The target is the DUF5667 domain-containing protein from Candidatus Shapirobacteria.

Target sequence: MKKSNIFVFSLFLLVTLFSPIPSQAILGNFLNFRSELKNEKINTKIETKSEVKLERRNQKLETKRTRAQAILKRLRQGIISRYKNTLKLKAKIEARLAKGNNTQAKAKFATFSDVKYKTDLAAFDAKTSLILTSDTPLKLTPELKVLAKSLQSDIKTMRQVLADTLRLIIKAR

Starting binder, a minibinder of 73 residues: SESEKAKKIIKHYKRIFKKLKKRLKKADPKERKEIIEDIFLLFLIAKGEFWDVTSDPDLRRRFQKYFMEFLGL

The predicted pose of the binder on its target:
């Protein structure tokens, strides 16, 4: 029973107590109102059985979507964290390069690029968004694993450029 | 295997750190600061490579302890 029906019952009782309308007319209106509530209750019960069956199917699908999203969110958070740490390291090495005139290290540092990483992340996010509307969210997992592996490789490549830059700084000493 | 990759990373960076420790002994105050900064940056790089090879918290803790002791930190 919805809250609005409780309010209507309360208002109807209040009208009955203070209304100049004869009791037979008020009773007739109440019986018609009860009949309308019974019909709405029966229709609500039929809709509720259909809604319960659909809701159980939706709950199973939503559980699969939630599990997939949780896994992908944790994976994405780890990848983003590694990328942010790589940018912090890049900034530290850039500041170190500014203290000298190491041409070889500066040339290596100039090859640093996050373009492939950003491209692969956009592709990962596009595939992840399909989980929200997929009837088979777990079937998207293999493609997302490939993209995640590409993102990890992209981070490794970026870190290798930074490592090679630092090694050139150290070698020159 | 993860164990073999982990050992290779340790061996590689141990060699580089040994070289830097040797140069640190002969460095003037300015050069000492630069070498210490280079050691710190190099340790961050080595840690990242080691973390990429293993997620085992015991191996990670032992890696940090090993190099902190090796570097006298």
């Amino acid at each position: 029973m919805k809250k609005s029906n409780i309010f209507v019952f309360s208002l109807f009782l209040l009208v009955t107590l203070f209304s100049p309308i004869p009791s037979q007319a008020i009773l007739g209106n109440f019986l018609n109102f009860r009949s309308e509530l019974k019909n709405e209750k029966i229709n609500t019960k039929i809709e509720t059985k259909s809604e319960v069956k659909l809701e159980r199917r939706n709950q199973k699908l939503e559980t699969k979507r939630t599990r997939a999203q949780a896994i992908l969110k944790r994976l994405r958070q780890g990848i983003i964290s590694r990328y942010k740490n790589t940018l912090k390291l890049k900034a530290k090495i850039e500041a170190r390069l500014a203290k000298g005139n190491n041409t070889q290290a500066k040339a290596k540092f100039a090859t640093f690029s996050d373009v492939k990483y950003k491209t692969d992340l956009a592709a990962f996010d596009a595939k992840t968004s399909l989980i929200l509307t997929s009837d088979t969210p777990l079937k998207l997992t293999p493609e997302l694993k490939v993209l995640a592996k590409s993102l990890q490789s992209d981070i490794k490549t970026m870190r290798q450029v930074l490592a090679d830059t630092l090694r050139l700084i150290i070698k020159a000493r | 295997s993860e164990s073999e990759k982990a050992k290779k990373i340790i061996k590689h960076y141990k060699r580089i750190f040994k070289k830097l420790k040797k140069r640190l002994k002969k460095a003037d105050p300015k050069e000492r600061k630069e070498i210490i900064e280079d050691i710190f940056l190099l340790f961050l790089i080595a840690k990242g490579e080691f973390w990429d090879v293993t997620s085992d918290p015991d191996l990670r803790r032992r890696f940090q302890k090993y190099f902190m002791e090796f570097l006298g930190l």

Every structure and every binding outcome described here was computed from modeled complexes of the two proteins; none was measured in a laboratory.

The first round began with the starting binder as the parent sequence. Following the edits aspartate 38 to serine and isoleucine 45 to glutamine, the binder was predicted to bind the target far more weakly. Both positions lie on the binder's second helix. Asp38 had formed salt bridges with the target's Arg96 and Arg173 and rested against its Ile170, while Ile45 had filled a greasy patch made by the target's Leu89, Ala163 and Leu166. The edited binder could not be placed with confidence, so its new contacts are unknown. Serine has no charge to offer the arginines and glutamine is polar where the patch is oily, which probably hurt, though the two effects cannot be separated. The parent sequence was kept.

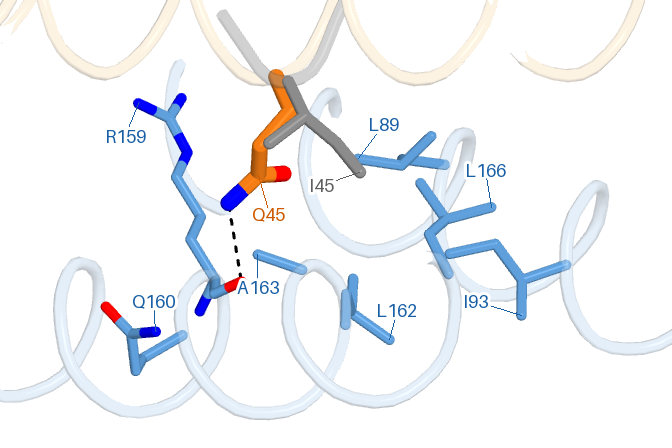
Close-up of isoleucine 45 to glutamine, with target residues including Leu89, Ala163 and Leu166; the old side chain is gray, the new one orange and the target's residues blue. Only one of the repeated predictions is pictured each time, with dashes for its possible hydrogen bonds; a bond that most other predictions lack is treated as absent in the text.

For the binder carrying aspartate 38 to histidine and glutamate 49 to arginine, the association with the target was predicted to be strongly disfavored relative to the parent sequence. Asp38 had its two arginine partners, and Glu49, farther along the same helix, had a salt bridge with the target's Arg167. Again no reliable placement emerged. The likely reason is charge: both edits removed an acid facing target arginines, and the second put a positive charge in its place. The parent sequence was unchanged.

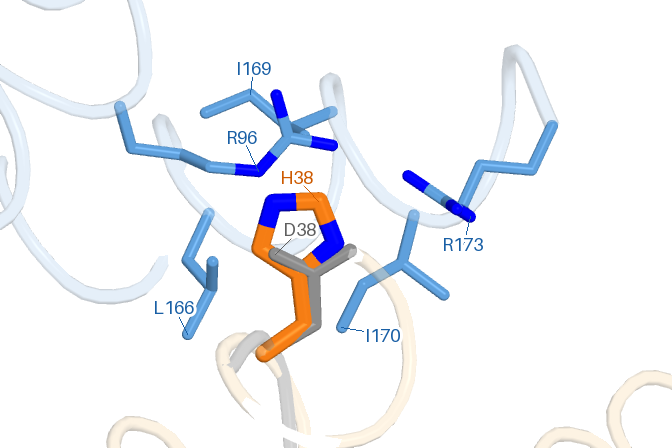
Close-up of aspartate 38 to histidine, the variant laid onto the earlier design's pose, with target residues including Arg96, Ile170 and Arg173.

With tyrosine 13 to phenylalanine and leucine 41 to lysine applied to the binder, binding was expected to go down by a wide margin. Tyr13, on the first helix, had hydrogen-bonded to the target's Arg167, and phenylalanine lacks the hydroxyl group that tyrosine carries. Leu41, on the second helix, had packed against the target's Lys92, Arg96 and Leu166. Lysine probably suited that spot badly, since it brings a charge where a greasy side chain had been packed. The model was too uncertain to show what replaced these contacts, and the parent sequence carried on.

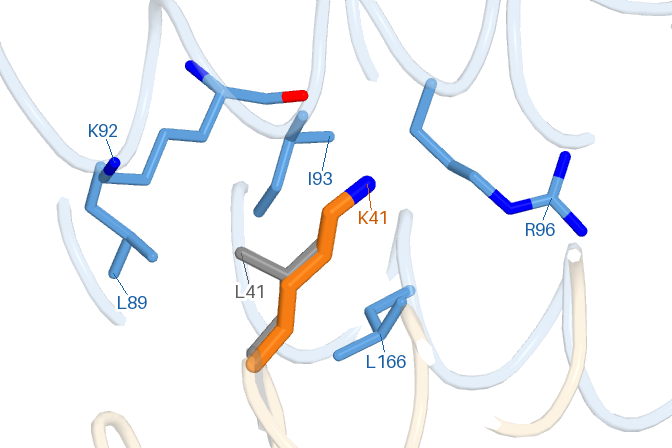
Close-up of leucine 41 to lysine, the variant laid onto the earlier design's pose, with target residues including Lys92, Arg96 and Leu166.

In terms of binding the target, glutamate 37 to aspartate together with aspartate 38 to threonine presumably made the binder far inferior to the parent sequence. Glu37 had packed on the target's Arg96 and bridged to its Lys99; its replacement keeps the negative charge on a shorter side chain. Threonine at 38 has no charge at all, so the loss of an acid beside Arg96 and Arg173 is the more obvious suspect, but the pair was tested together and the binding pose was unresolved. Neither edit was carried forward.

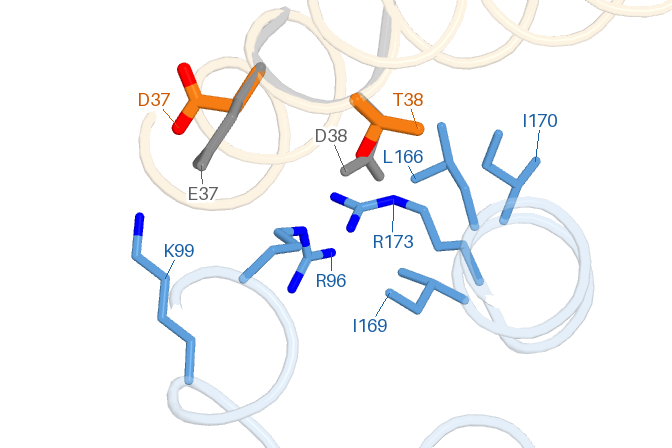
Close-up of glutamate 37 to aspartate and aspartate 38 to threonine, the variant laid onto the earlier design's pose, with target residues including Arg96, Lys99, Ile170 and Arg173.

The predicted binding call for tyrosine 13 to leucine and glycine 48 to arginine was a large loss. Leucine, like phenylalanine before it, cannot make the hydrogen bond that Tyr13 had made to the target's Arg167. Gly48, on the second helix, had only grazed the target's Arg159. Arginine there is both bulky and positively charged, a poor match for a neighboring arginine, and this may have contributed. No dependable pose was available to check, and the parent sequence stood.

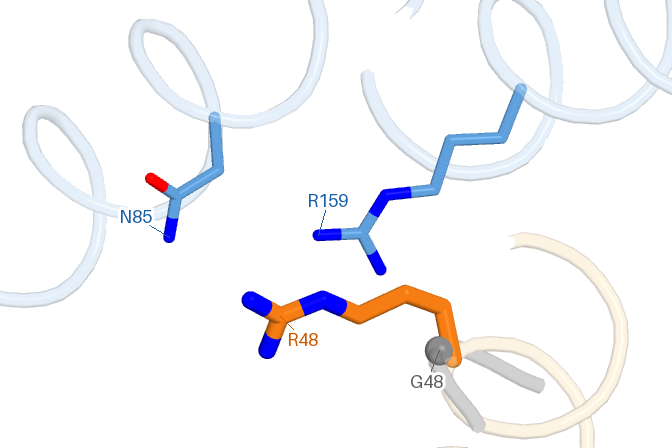
Close-up of glycine 48 to arginine, with the target's Asn85 and Arg159.

With the parent sequence as the baseline, glutamate 34 to aspartate and isoleucine 45 to histidine lowered the predicted affinity for the target. This time the complex could be examined. Asp34, on the second helix, kept the salt bridge that Glu34 had made with the target's Arg173. His45 touched the target's Arg159 and Ala163 but gave up Leu89 and Leu166. The binder shifted in its pose, and neighboring Leu42 also lost its packing on Leu166. The polar ring of histidine was probably a weaker fit than isoleucine for this oily patch. The parent sequence was retained.

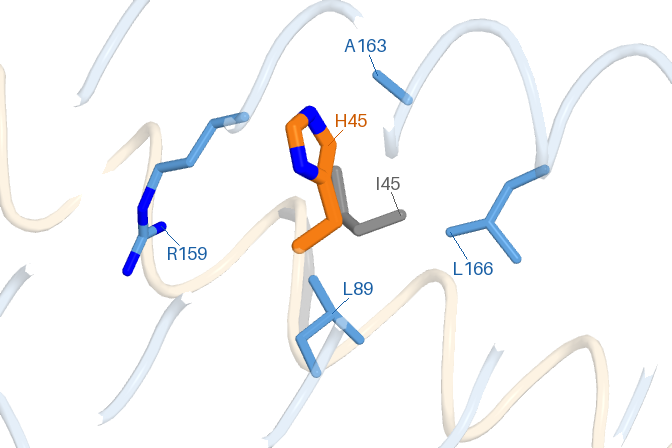
Close-up of isoleucine 45 to histidine, the earlier binder laid onto the new pose, with the target's Leu89, Arg159, Ala163 and Leu166.

Following glutamate 34 to glutamine and leucine 41 to methionine, the binder was predicted to bind the target about as strongly as before. Gln34 gave up the salt bridge with the target's Arg173, but packed on Arg96 and hydrogen-bonded to Lys99 instead. Met41 kept all of leucine's contacts, with Lys92, Arg96 and Leu166, and added Leu89. Methionine is also greasy and of similar size, which may be why the swap was tolerated. With no gain to show, the edits were set aside.

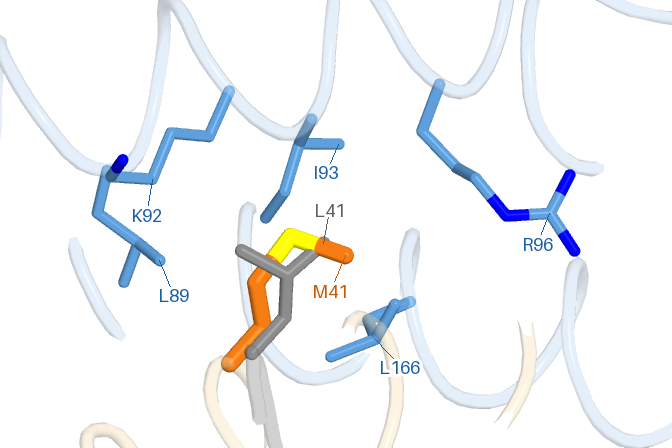
Close-up of leucine 41 to methionine, with target residues including Leu89, Lys92, Arg96 and Leu166.

For the binder carrying glutamate 49 to leucine and glycine 72 to asparagine, the association with the target was predicted to be heavily disfavored relative to the parent sequence. Glu49 had been paired with the target's Arg167, and leucine cannot form a salt bridge. Gly72, in a loop near the end of the chain, had no lasting contact with the target. The loss of charge at 49 is therefore a plausible cause, but the new pose was too doubtful to confirm it. The parent sequence remained in place.

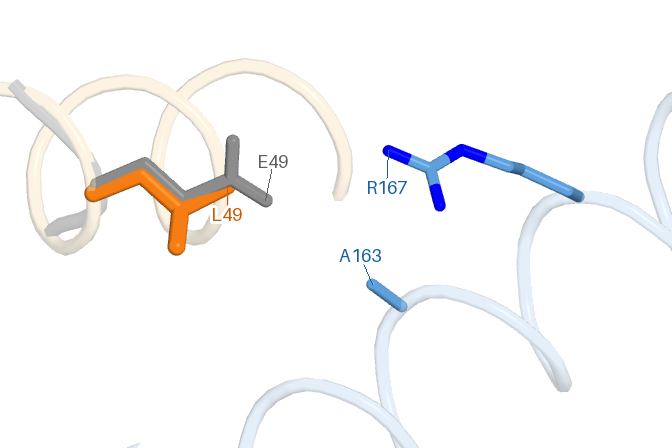
Close-up of glutamate 49 to leucine, the variant laid onto the earlier design's pose, with the target's Ala163 and Arg167.

With glutamate 34 to glutamine and leucine 41 to valine applied to the binder, binding was expected to go down. Gln34 made the same contacts with the target's Arg96 and Lys99 as it had beside methionine 41. Val41 still packed on Lys92 and Leu166 but no longer reached Arg96. Because the two binders differ only at position 41, the comparison favors methionine over valine there, probably because valine is smaller and fills less space. The parent sequence kept its leucine.

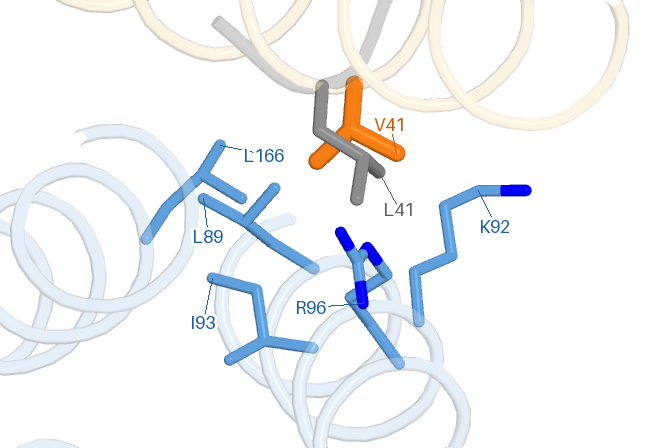
Close-up of leucine 41 to valine, with target residues including Leu89, Lys92, Arg96 and Leu166.

In terms of binding the target, leucine 41 to glutamate and leucine 42 to alanine presumably made the binder far inferior to the parent sequence. Leu41 had packed on the target's Lys92, Arg96 and Leu166, and its neighbor Leu42 on Leu166 and Ile170. Glutamate might have been expected to pair with Lys92 or Arg96, yet any such benefit did not rescue the design. One greasy side chain had become charged and another had shrunk, which probably weakened the packing, although no secure pose showed how. Both leucines stayed in the parent sequence.

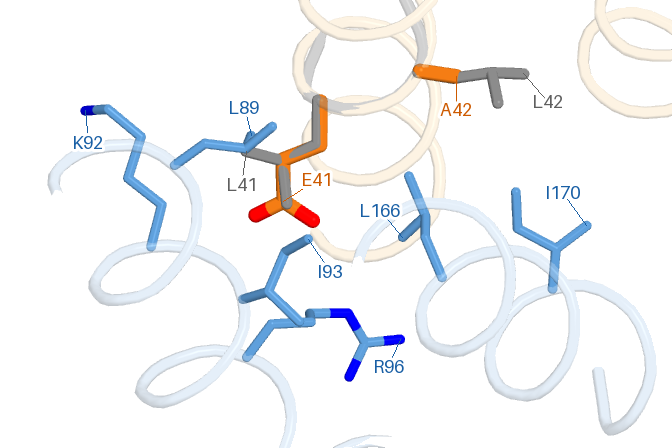
Close-up of leucine 41 to glutamate and leucine 42 to alanine, the variant laid onto the earlier design's pose, with target residues including Lys92, Arg96, Leu166 and Ile170.

The predicted binding call for arginine 23 to histidine and leucine 41 to proline was a large loss. Arg23, on the first helix, had packed on the target's Arg173 despite their like charges. Proline is the more telling change, because it disrupts helices and position 41 lies within one. That may have disturbed the binding surface itself, but the pose was not clear enough to tell. The parent sequence did not change.

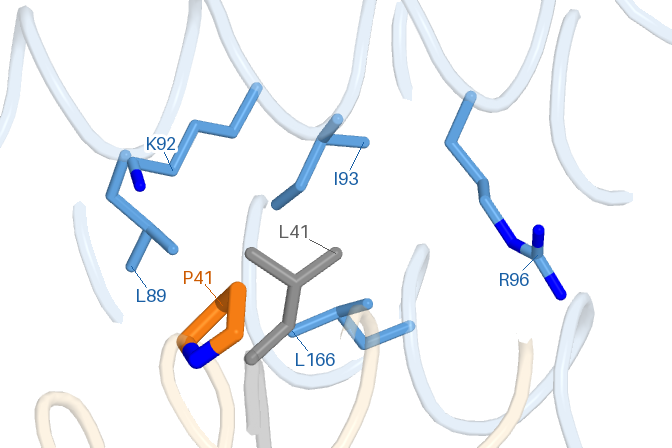
Close-up of leucine 41 to proline, with target residues including Lys92, Arg96 and Leu166.

With the parent sequence as the baseline, aspartate 38 to glutamate and leucine 41 to glutamate greatly lowered the predicted affinity for the target. Glutamate at 38 keeps the negative charge that had faced Arg96 and Arg173, on a longer side chain. At 41, a charge again replaced the greasy contact with Lys92, Arg96 and Leu166, and that is the likelier source of trouble. Without a firm pose, a penalty from the longer acid at 38 cannot be excluded. The parent sequence was preserved.

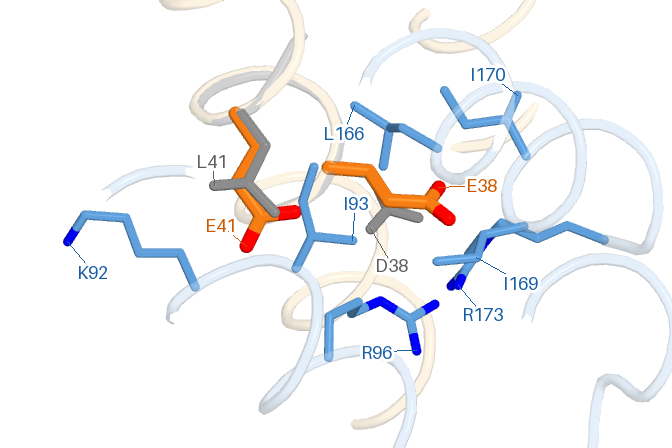
Close-up of aspartate 38 to glutamate and leucine 41 to glutamate, the variant laid onto the earlier design's pose, with target residues including Lys92, Arg96, Leu166 and Arg173.

Following lysine 19 to isoleucine and tryptophan 51 to glutamate, the binder was predicted to bind the target more strongly. Position 19, on the first helix, had no steady contact with the target before or after. Trp51, on the second helix, had none either, and Glu51 came only marginally near the target's Pro20. The contacts do not explain the gain, nor do they show which edit mattered. Both were carried forward in a new parent sequence.

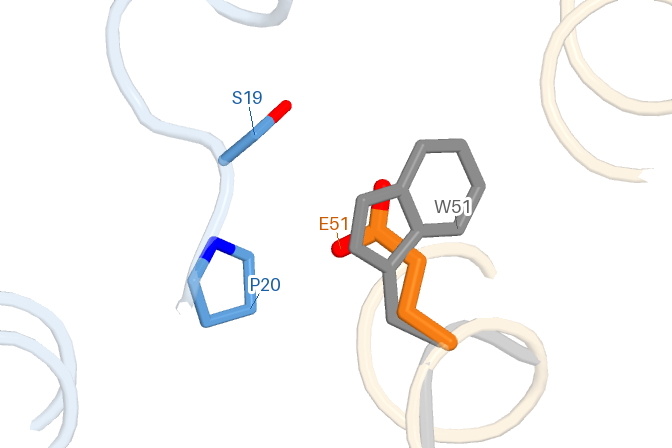
Close-up of tryptophan 51 to glutamate, the earlier binder laid onto the new pose, with the target's Ser19 and Pro20.

For the binder carrying arginine 23 to tyrosine and isoleucine 35 to glutamine, the association with the target was predicted to be strongly disfavored relative to the new parent sequence. There, the side chain of Arg23 hydrogen-bonded to the backbone of the target's Ile170, while Ile35, on the second helix, made only slight contact with Arg173. Tyrosine has a very different shape from arginine and may not replace that hydrogen bond, but the uncertain pose leaves this open. The parent sequence, with Ile19 and Glu51, was kept.

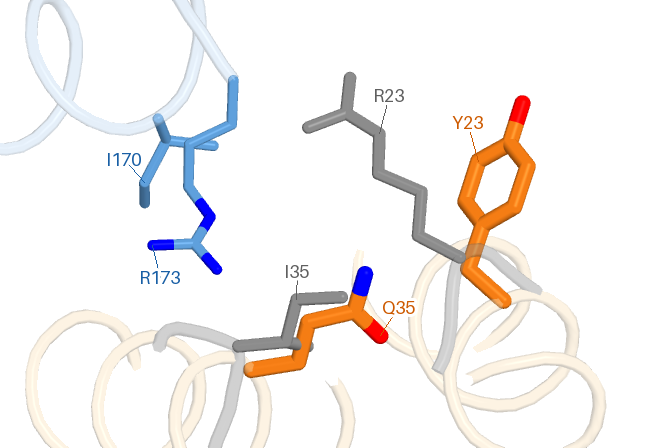
Close-up of arginine 23 to tyrosine and isoleucine 35 to glutamine, with the target's Ile170 and Arg173.

With aspartate 38 to glycine and phenylalanine 40 to tyrosine applied to the binder, binding was expected to go down sharply. Here the pose was readable, and it had shifted. Gly38 lost the salt bridges to the target's Arg96 and Arg173, and Tyr40 lost the packing that Phe40 had made on Lys92. Glu37 picked up a salt bridge with Arg96, but Leu41 came away from Arg96 and Leu42 from Ile170. Glycine has no side chain to carry a charge, which probably accounts for part of the loss. The parent sequence was left alone.

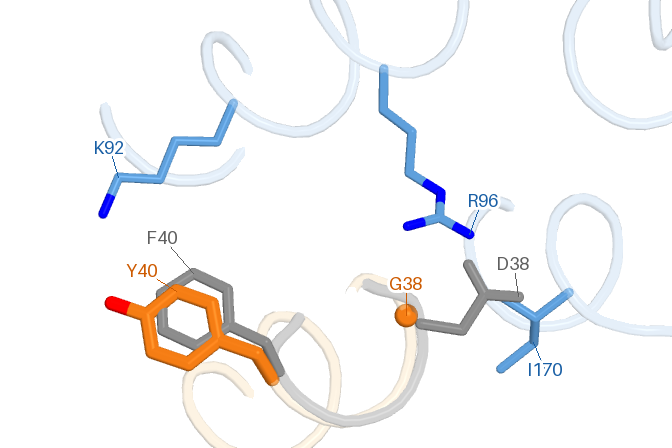
Close-up of aspartate 38 to glycine and phenylalanine 40 to tyrosine, the earlier binder laid onto the new pose, with the target's Lys92, Arg96 and Ile170.

In terms of binding the target, leucine 44 to glutamate and arginine 60 to tyrosine presumably made the binder far superior to the parent sequence. Leu44, on the second helix, had packed on the target's Leu89 and Lys92. Glu44 still packed on Leu89 and added a salt bridge with Lys92, and the binder's backbone at 44 hydrogen-bonded to Arg159. On the first helix, His12 now packed on Arg167 and Ile16 on Ile170. Arg60, on the third helix, had only skirted Pro20, and Tyr60 made no steady contact. The new opposite-charge pairing at 44 is a reasonable explanation, though the edits were not separated. Both entered the parent sequence.

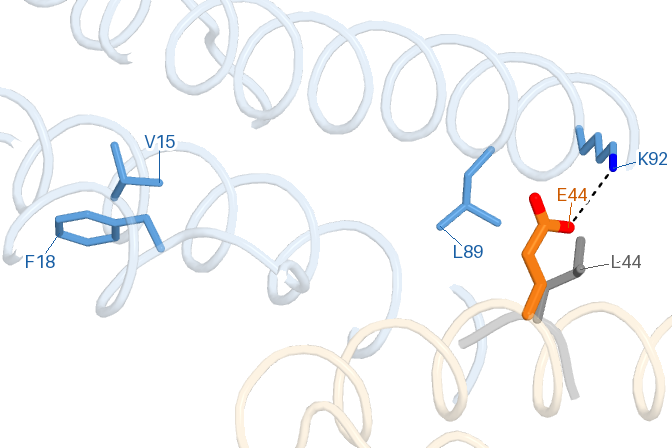
Close-up of leucine 44 to glutamate, with the target's Val15, Phe18, Leu89 and Lys92.

The predicted binding call for histidine 12 to glutamate and glutamate 37 to aspartate was essentially no change. His12 had packed on and hydrogen-bonded to the target's Arg167, and Glu12 made no steady contact. Glu37 had bridged to Lys99, and the shorter Asp37 did not, perhaps because it could not reach. The contacts do not explain why losing both cost so little. The parent sequence was not replaced.

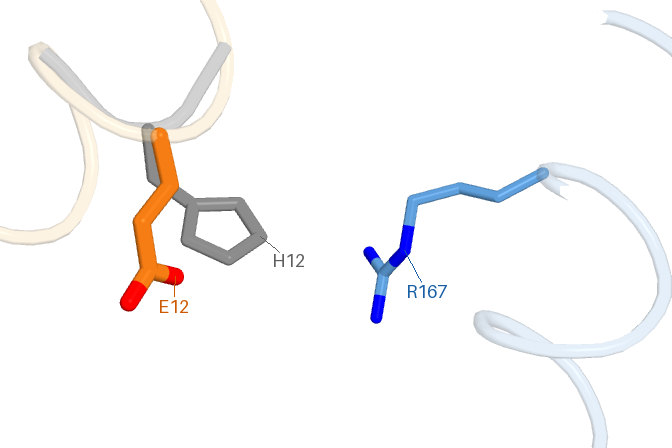
Close-up of histidine 12 to glutamate, with the target's Arg167.

The best design was therefore the parent sequence carrying isoleucine 19, glutamate 44, glutamate 51 and tyrosine 60, predicted to bind far more strongly than the starting binder.

Final binder: SESEKAKKIIKHYKRIFKILKKRLKKADPKERKEIIEDIFLLFEIAKGEFEDVTSDPDLYRRFQKYFMEFLGL

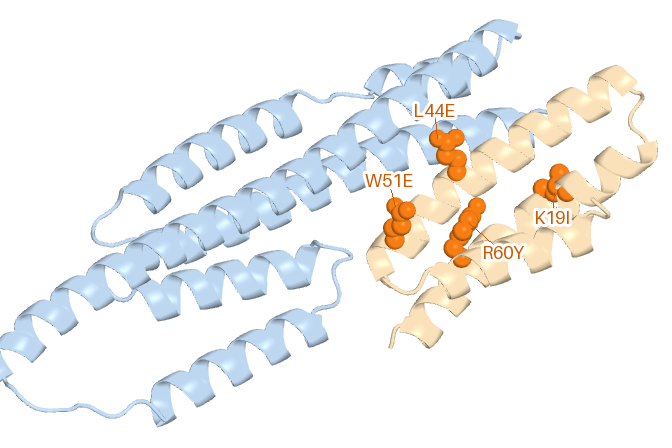
The whole final complex, with the target pale blue, the binder pale orange, and the side chains that differ from the start shown as orange spheres.

Taken together, the predictions favor a binder whose second helix pairs a greasy stripe with well-placed acids. Positions 41, 42 and 45 carry the stripe, against the target's Leu89, Ala163, Leu166 and Ile170 and alongside Lys92. Position 41 wants leucine or methionine; valine looked weaker, and every design with a charge or proline there fared badly. Position 45 appears to want isoleucine rather than a polar side chain, and 42 a full-sized leucine, though those edits were always tested with others.

Around the stripe, the target offers many positive charges. Aspartate at 38 is the best-supported partner for Arg96: serine, histidine, threonine, glycine and even glutamate all appeared in much weaker designs, each alongside a second edit. Glutamate at 44 is favored beside Lys92. An acid at 49 also seems worth keeping, with less certainty, since its salt bridge with Arg167 is absent from the final model. Positions 34 and 37 look more forgiving, as glutamine at 34 and aspartate at 37 each appeared in a design predicted to match its parent.

On the first helix, leucine 20 and isoleucine 16 pack near Ile170, and arginine 23 is best kept, because its hydrogen bonds to the target's backbone may offset its like charge with Arg173. Tyrosine 13 is also safer left alone, although its contact does not persist in the final model. The predictions advise against placing charge or polarity in the greasy stripe, removing acids that face the target's arginines, or adding positive charge at 48 or 49. The gain seen with the edits at 19 and 51 remains unexplained by contacts, so it offers no firm rule.